# Tuning a two-helix minibinder against Syntaxin-5

The starting design is a 67-residue minibinder whose two helices lie against a helical surface of its target, a protein containing the N-terminal Sly1p-binding domain of Syntaxin-5.

Target sequence: MSCRDRTQEFLSACKSLQSRQNGIQTNKPALRAVRQRSEFTLMAKRIGKDLSNTFAKLEKLTILAKRKSLFDDKAVEIEELTYIIKQDINSLNKQIAQLQDFVRAKGSQSGRHLQTHSNTIVVSLQSKLASMSNDFKSVLEVRTENLKQQRSRREQFSRAPVSALPLAPNHLGKSQAIQGALTDKA

Starting design: NDDDELSLILEILKGILSMQKSLLSLLEDIEEDDEDDEEIEEAIESLRRAIENMEETIERIEEMISQ

Backbone model:
Amino acid sequence: MSCRDRTQEFLSACKSLQSRQNGIQTNKPALRAVRQRSEFTLMAKRIGKDLSNTFAKLEKLTILAKRKSLFDDKAVEIEELTYIIKQDINSLNKQIAQLQDFVRAKGSQSGRHLQTHSNTIVVSLQSKLASMSNDFKSVLEVRTENLKQQRSRREQFSRAPVSALPLAPNHLGKSQAIQGALTDKA
Amino acid sequence: NDDDELSLILEILKGILSMQKSLLSLLEDIEEDDEDDEEIEEAIESLRRAIENMEETIERIEEMISQ
């Protein structure tokens, strides 16, 4: 599940593009090309950073979703983080579409080799977003299964005669002195 | 409640499905320019499988909610 951090390879490719342009000083078309290359690099770096931040949130959600708890005491945190990650993914999708549009607009004005290199970077970012979205789906499937199991347990408990449950689910002589934590689960 | 959170999860998964389909369309546009790029073909195949798996997951959760 961990994303191998290939951001350094990506940044190196962006830096190489910038270095090739620095020797041109005297022509308005060349100055536009340098600014356009710099704008692409800034957009791509922002997307890469936002991807890394969203992966970190997804790792936290994965840990929370894998907890097994009869009382579901982290449900609000899970819901809040789930919503945040959804918003992050939606924002990333829009930013990558903008980057692709930027590349397409430049393709009619720039050499085809530069467009091919920029397309490779866009595809890499799209692939990372797709992988992240699939990871998010998997975490939500785990959460769904846990919710299903919690519902099934509560239905069995509500319908079962008293004698159908194990007589010692409550270990009254144990550290259940933390009674306040249990009574806060309504 | 449990049904409220399952409904939230379902809406999120449907949004992800829509995004997966958008990403597939973008990859297919790039493939038209380079029809024999094996890496792009593999990415498209992988995404198509992910879309199918997502549709199955959404159907299962819809069944759970309708009970």
């Amino acid at each position: 599940m961990s994303c191998r951090d290939r951001t350094q390879e990506f940044l190196s490719a962006c830096k190489s593009l910038q270095s090739r342009q620095n020797g041109i000083q005297t022509n308005k078309p060349a100055l536009r090309a340098v600014r356009q290359r710099s704008e692409f690099t800034l957009m791509a770096k922002r997307i890469g950073k936002d991807l890394s931040n969203t992966f970190a949130k997804l790792e936290k959600l994965t840990i929370l979703a894998k907890r097994k708890s009869l009382f579901d005491d982290k449900a609000v945190e899970i819901e809040e983080l789930t919503y945040i990650i959804k918003q992050d993914i939606n924002s990333l999708n829009k930013q990558i579409a903008q980057l692709q549009d930027f590349v397409r607009a430049k393709g009619s004005q720039s050499g085809r080799h530069l467009q091919t290199h920029s397309n490779t970077i866009v595809v890499s970012l799209q692939s990372k977003l797709a992988s992240m979205s699939n990871d998010f789906k998997s975490v939500l499937e785990v959460r769904t299964e846990n919710l299903k199991q919690q519902r099934s347990r509560r239905e069995q408990f509500s319908r079962a005669p008293v004698s159908a449950l194990p007589l010692a689910p409550n270990h009254l002589g144990k550290s259940q002195a933390i009674q306040g934590a249990l009574t806060d689960k309504a | 409640n449990d049904d409220d959170e399952l409904s939230l999860i379902l809406e999120i998964l449907k949004g992800i499905l829509s995004m997966q389909k958008s990403l597939l369309s973008l990859l297919e546009d790039i493939e038209e320019d380079d029809e024999d790029d094996e890496e792009i073909e593999e990415a498209i195949e992988s995404l198509r499988r992910a879309i199918e798996n997502m549709e199955e997951t959404i159907e299962r959760i819809e069944e759970m909610i309708s009970q």

The binder's first helix makes most of the contacts, laying a largely hydrophobic stripe along the target with salt bridges at either end. The second helix meets the target between Lys137 and Arg151.

All structures here are computed, as is every verdict on binding; nothing is measured. Each candidate mutates the binder and is compared with the incumbent, the best design so far.

## 1. Leu13→Trp

Does Leu13→Trp reduce the binder's affinity for the target?

Prediction: Yes, it reduces it. Leu13, on the first helix, rests against the target's Lys137 and Leu140. With tryptophan, no reliable bound arrangement emerges, perhaps because its large ring cannot fit the space leucine fills.

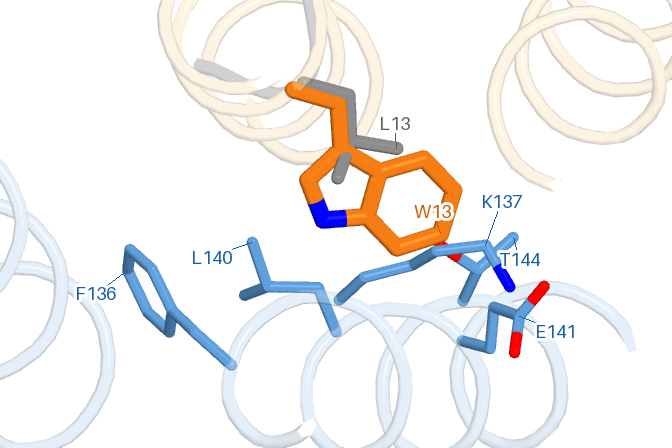
Leu13→Trp overlaid on the earlier pose near Lys137 and Leu140, with the old side chain gray, the new one orange and target residues blue. The close-ups each come from a single predicted structure, whose polar contacts are dashed; the text counts only contacts that most of the models share.

## 2. Glu5→Ser

Would Glu5→Ser be a gain or a loss for binding?

Prediction: Neither one. Glu5, early in the first helix, pairs with the target's Arg143 but sits near the like charges of Asp72 and Glu79. Serine gives up the salt bridge, hydrogen-bonds to Glu79 and still touches Leu147, while the binder's Leu8 also reaches Glu79. Lost attraction and relieved repulsion may cancel, and Glu5 stays.

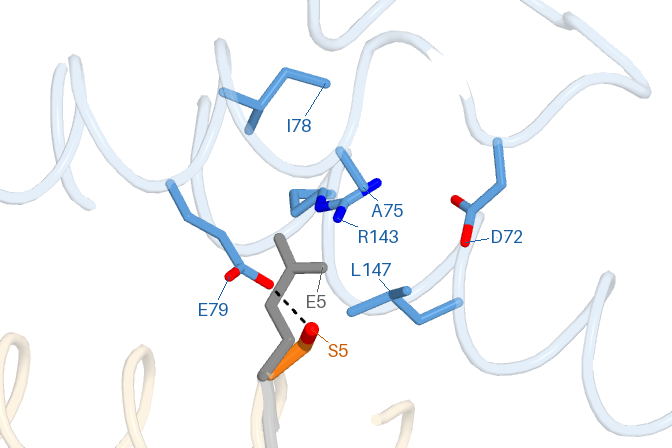
Glu5→Ser with the target's Asp72, Glu79, Arg143 and Leu147.

## 3. Met19→Ala

How does Met19→Ala compare with the incumbent in affinity?

Prediction: It falls short. From the middle of the first helix, Met19 reaches the target's Ile89, Asn93 and Leu129. The alanine candidate cannot be placed with confidence; a lone methyl group probably leaves that space unfilled.

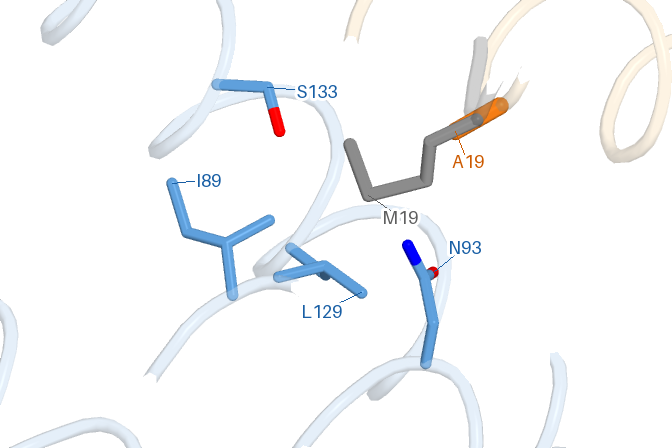
Met19→Ala with the target's Ile89, Asn93 and Leu129.

## 4. Ile9→Met

Is the Ile9→Met candidate a tighter or a looser binder than the incumbent?

Prediction: Looser. Ile9, on the first helix, nestles against the target's Leu140 and Arg143, and methionine leaves the pose uncertain. Both side chains are hydrophobic, so isoleucine's compact, branched shape may be what suits this spot.

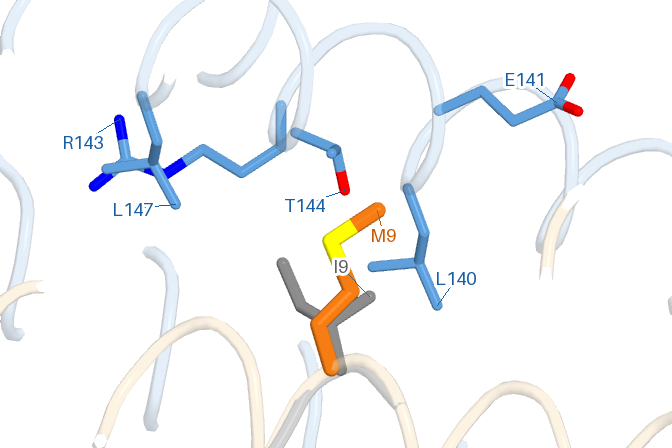
Ile9→Met overlaid on the earlier pose near the target's Leu140 and Arg143.

## 5. Asp2→Ile

Does Asp2→Ile weaken the interaction with the target?

Prediction: No, the interaction tightens greatly. At the tip of the first helix, Asp2 forms a salt bridge with the target's Arg154. Isoleucine instead lies against Leu147, Gln150 and Arg151. Covering a leucine and the carbon-rich stems of two polar residues is plausibly worth more than an exposed ion pair. This candidate becomes the incumbent.

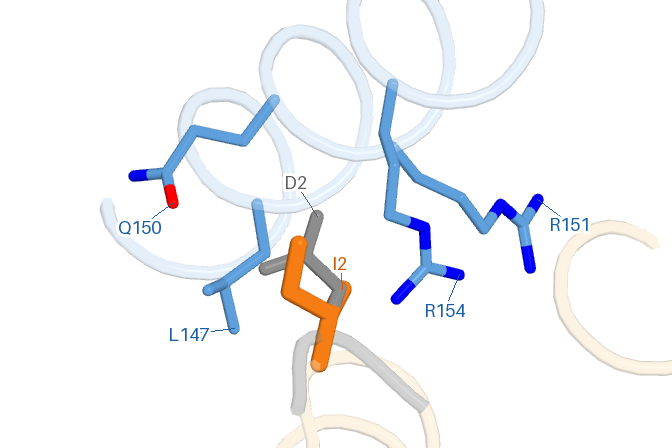
Asp2→Ile with the target's Leu147, Gln150, Arg151 and Arg154.

## 6. Leu23→Arg

Does Leu23→Arg reduce affinity for the target?

Prediction: Yes, sharply. Leu23, on the first helix, touches the target's Gln126 and Ala130. Arginine yields no dependable pose, probably because it brings a charge into an uncharged patch with no partner to offset it.

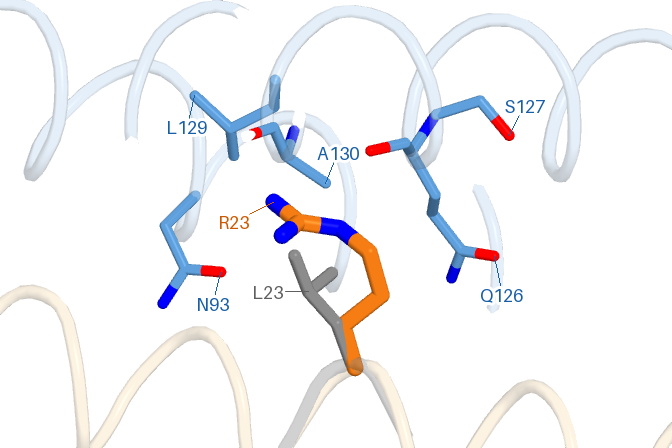
Leu23→Arg overlaid on the earlier pose near the target's Gln126, Leu129 and Ala130.

## 7. Met64→Trp

Would Met64→Trp be a gain or a loss for binding?

Prediction: Neither one. Near the end of the second helix, Met64 contacts the target's Thr144 and Lys148, and its backbone hydrogen-bonds to Arg151. Tryptophan loses Thr144 and that bond but leans on Lys148 and Arg151, while the binder's Ile12 picks up the target's Leu140. The exchange looks even, and Met64 stays.

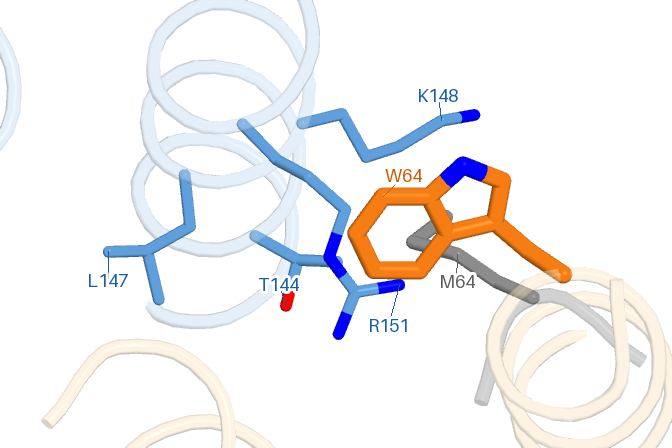
Met64→Trp with the target's Thr144, Lys148 and Arg151.

## 8. Asp3→Ser

How does Asp3→Ser compare with the incumbent in affinity?

Prediction: It falls far short. Asp3, at the start of the first helix, forms a salt bridge with the target's Arg151. Neutral serine cannot replace that pairing, and no convincing pose is found. Unlike the charge once at binder position 2, this one appears to matter.

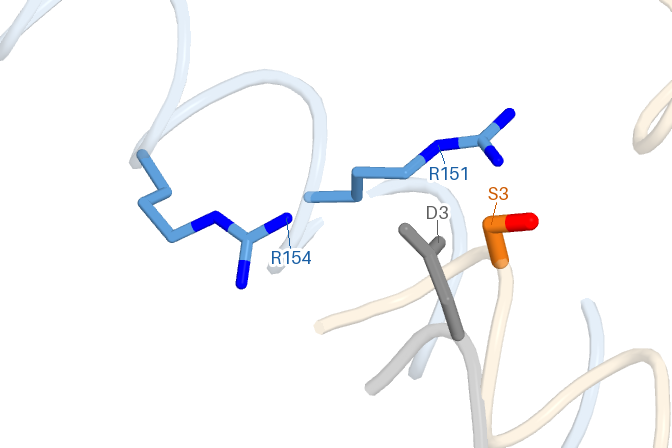
Asp3→Ser overlaid on the earlier pose near the target's Arg151 and Arg154.

## 9. Ile61→Lys

Is the Ile61→Lys candidate a tighter or a looser binder than the incumbent?

Prediction: Looser. Ile61, on the second helix, rests on the target's Thr144. Lysine keeps that contact and adds a hydrogen bond, and the binder's Ile12 gains the target's Leu140. However, the backbone bond from the binder's Met64 to the target's Arg151 disappears. That loss, or a positive charge on an already basic stretch, may outweigh the additions.

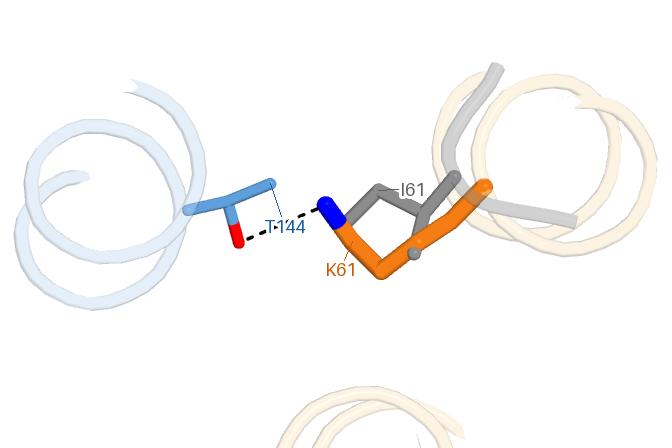
Ile61→Lys with the target's Thr144.

## 10. Gln20→Pro

Does Gln20→Pro weaken the interaction with the target?

Prediction: Yes, it weakens it greatly. Gln20 has no lasting contact with the target, yet the proline candidate has no trustworthy pose. Proline cannot donate a backbone hydrogen bond, so it likely distorts the first helix in the middle of its binding stripe.

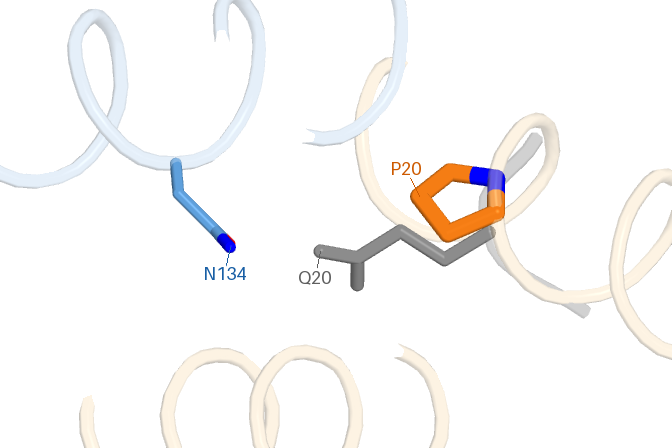
Gln20→Pro overlaid on the earlier pose near the target's Asn134.

## 11. Ile16→Ser

Does Ile16→Ser reduce affinity for the target?

Prediction: Yes, by a wide margin. Ile16, central in the first helix, presses against the target's Phe136. With serine the complex cannot be modelled confidently, suggesting that a small polar group is a poor substitute for hydrophobic bulk here.

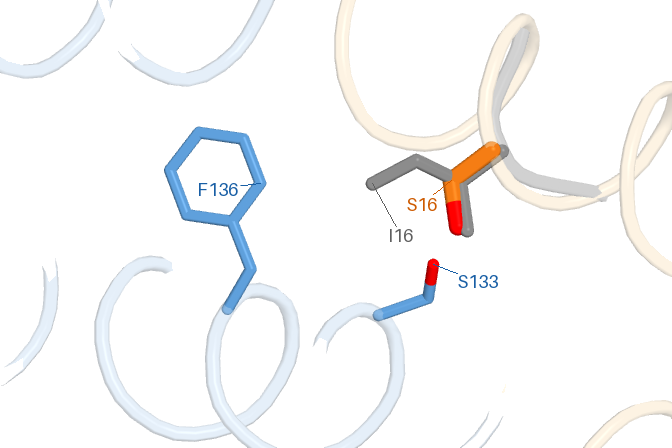
Ile16→Ser overlaid on the earlier pose near the target's Ser133 and Phe136.

## 12. Arg60→Gln

Would Arg60→Gln be a gain or a loss for binding?

Prediction: A loss. Arg60, on the second helix, forms a salt bridge with the target's Glu141, whereas glutamine finds no steady partner. Farther away, the binder's Leu23 and Ile30 lose touch with the target's Ala130 and Val123, respectively. The ion pair may help seat the whole binder.

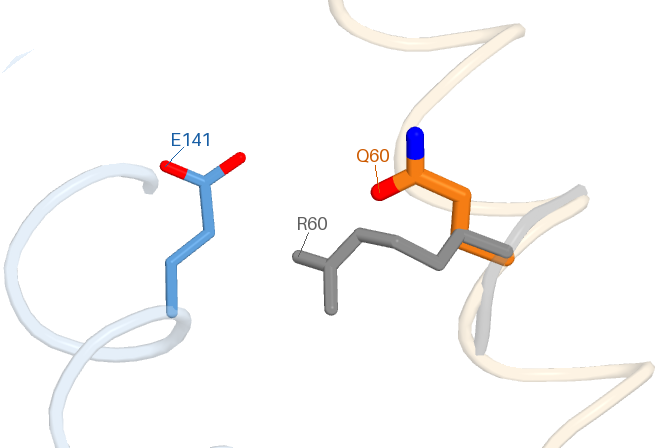
Arg60→Gln with the target's Glu141.

## 13. Leu47→Lys

How does Leu47→Lys compare with the incumbent in affinity?

Prediction: It falls short. Both side chains, on the second helix, only graze the target's Ala130. Elsewhere, the binder's Glu11 and Ile12 gain a salt bridge to the target's Lys86 and a contact with Leu140, respectively, while the binder's Thr57 loses the target's Lys137. These shifts do not clearly explain the result; lysine may disturb packing between the binder's own helices.

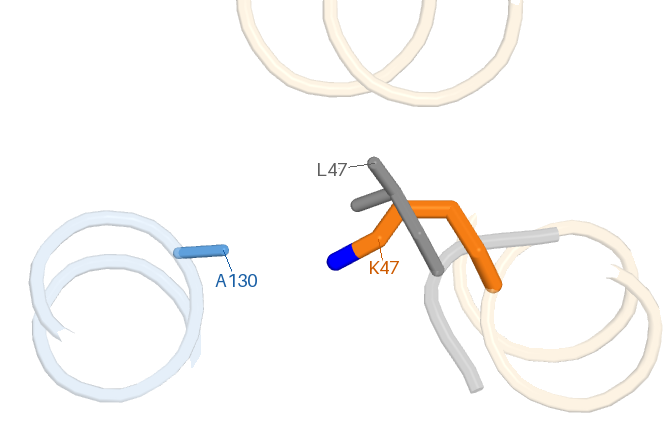
Leu47→Lys with the target's Ala130.

## 14. Ile16→Leu

Is the Ile16→Leu candidate a tighter or a looser binder than the incumbent?

Prediction: Tighter. Isoleucine at this first-helix position contacts the target's Phe136, while leucine merely brushes Ser133, so the contacts do not explain the gain. Leucine keeps the hydrophobic bulk that serine lacks and generally favors helices more than isoleucine, which may help. It joins Ile2 in the new incumbent.

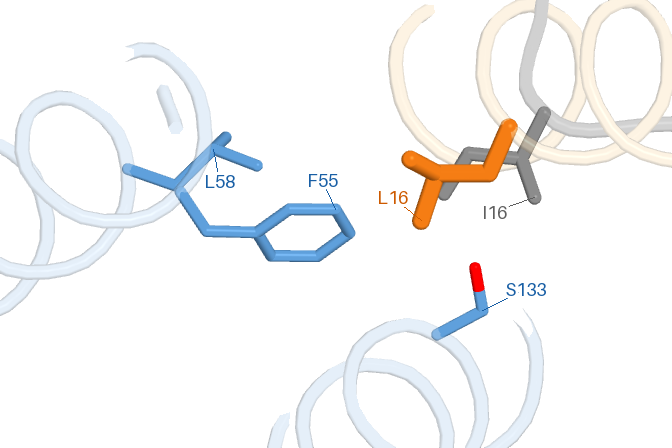
Ile16→Leu, with the old binder overlaid on the new pose, near the target's Phe55, Leu58 and Ser133.

## 15. Ser46→Asn

Does Ser46→Asn weaken the interaction with the target?

Prediction: No, the interaction is essentially unaffected. Neither side chain holds a contact with the target from this second-helix position, so swapping one small polar group for another presumably changes little. Ser46 stays.

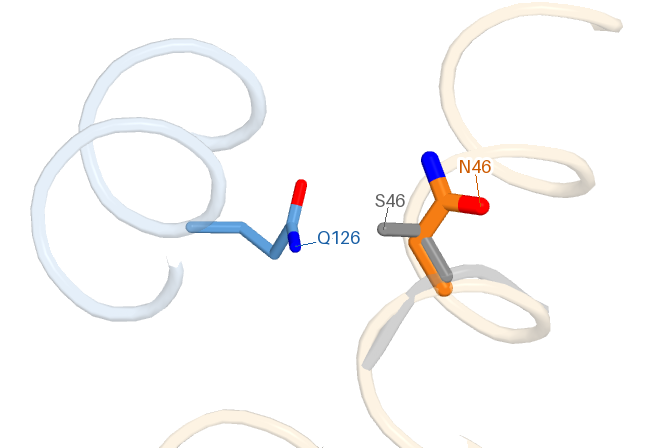
Ser46→Asn with the target's Gln126.

## 16. Leu23→Met

Does Leu23→Met reduce affinity for the target?

Prediction: No, it raises it. In the incumbent, Leu23 touches the target's Gln126 and Leu129; methionine keeps both and adds Ala130. The binder's Leu8 and Ile12 gain the target's Glu79 and Thr82, respectively, and the binder's Met19 trades the target's Leu129 for Asn90. Flexible but, unlike arginine, uncharged, methionine may follow this surface more closely. The mutation is kept.

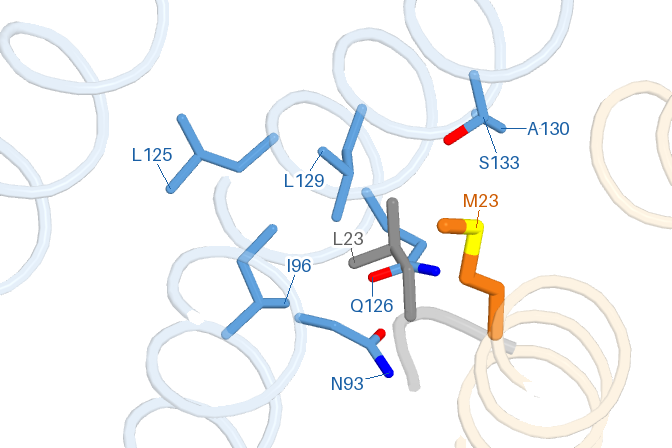
Leu23→Met with the target's Gln126, Leu129 and Ala130.

## The resulting design

The best design overall carries Asp2→Ile/Ile16→Leu/Leu23→Met. It is predicted to bind far better than the start, and its interface is modelled with confidence. In this complex, the binder's Leu16 does rest against the target's Ile89 and Phe136.

Final design: NIDDELSLILEILKGLLSMQKSMLSLLEDIEEDDEDDEEIEEAIESLRRAIENMEETIERIEEMISQ

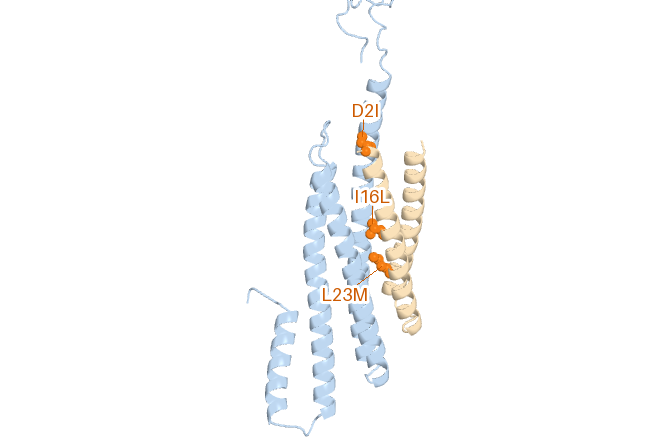
The final complex, with the target pale blue, the binder pale orange and the Ile2, Leu16 and Met23 side chains as orange spheres.

## What this target wants

The predictions favor a long hydrophobic stripe on the binder's first helix. It begins with isoleucine at position 2, over the target's Leu147, and continues through Ile9 and Leu13 around the target's Leu140. Leucine is preferred at binder position 16, facing the target's Phe136, and methionine at 19 and 23, facing Ile89 and the Gln126–Ala130 stretch.

They also favor keeping two salt bridges, from the binder's Asp3 to the target's Arg151 and from the binder's Arg60 to the target's Glu141. On the second helix, Leu47 and Ile61 are preferred to lysine, while binder positions 5, 46 and 64 each tolerate the one alternative tried.

In the binder, the predictions argue against small side chains at 16 and 19, tryptophan at 13, methionine at 9, arginine at 23 and proline in the middle of the first helix.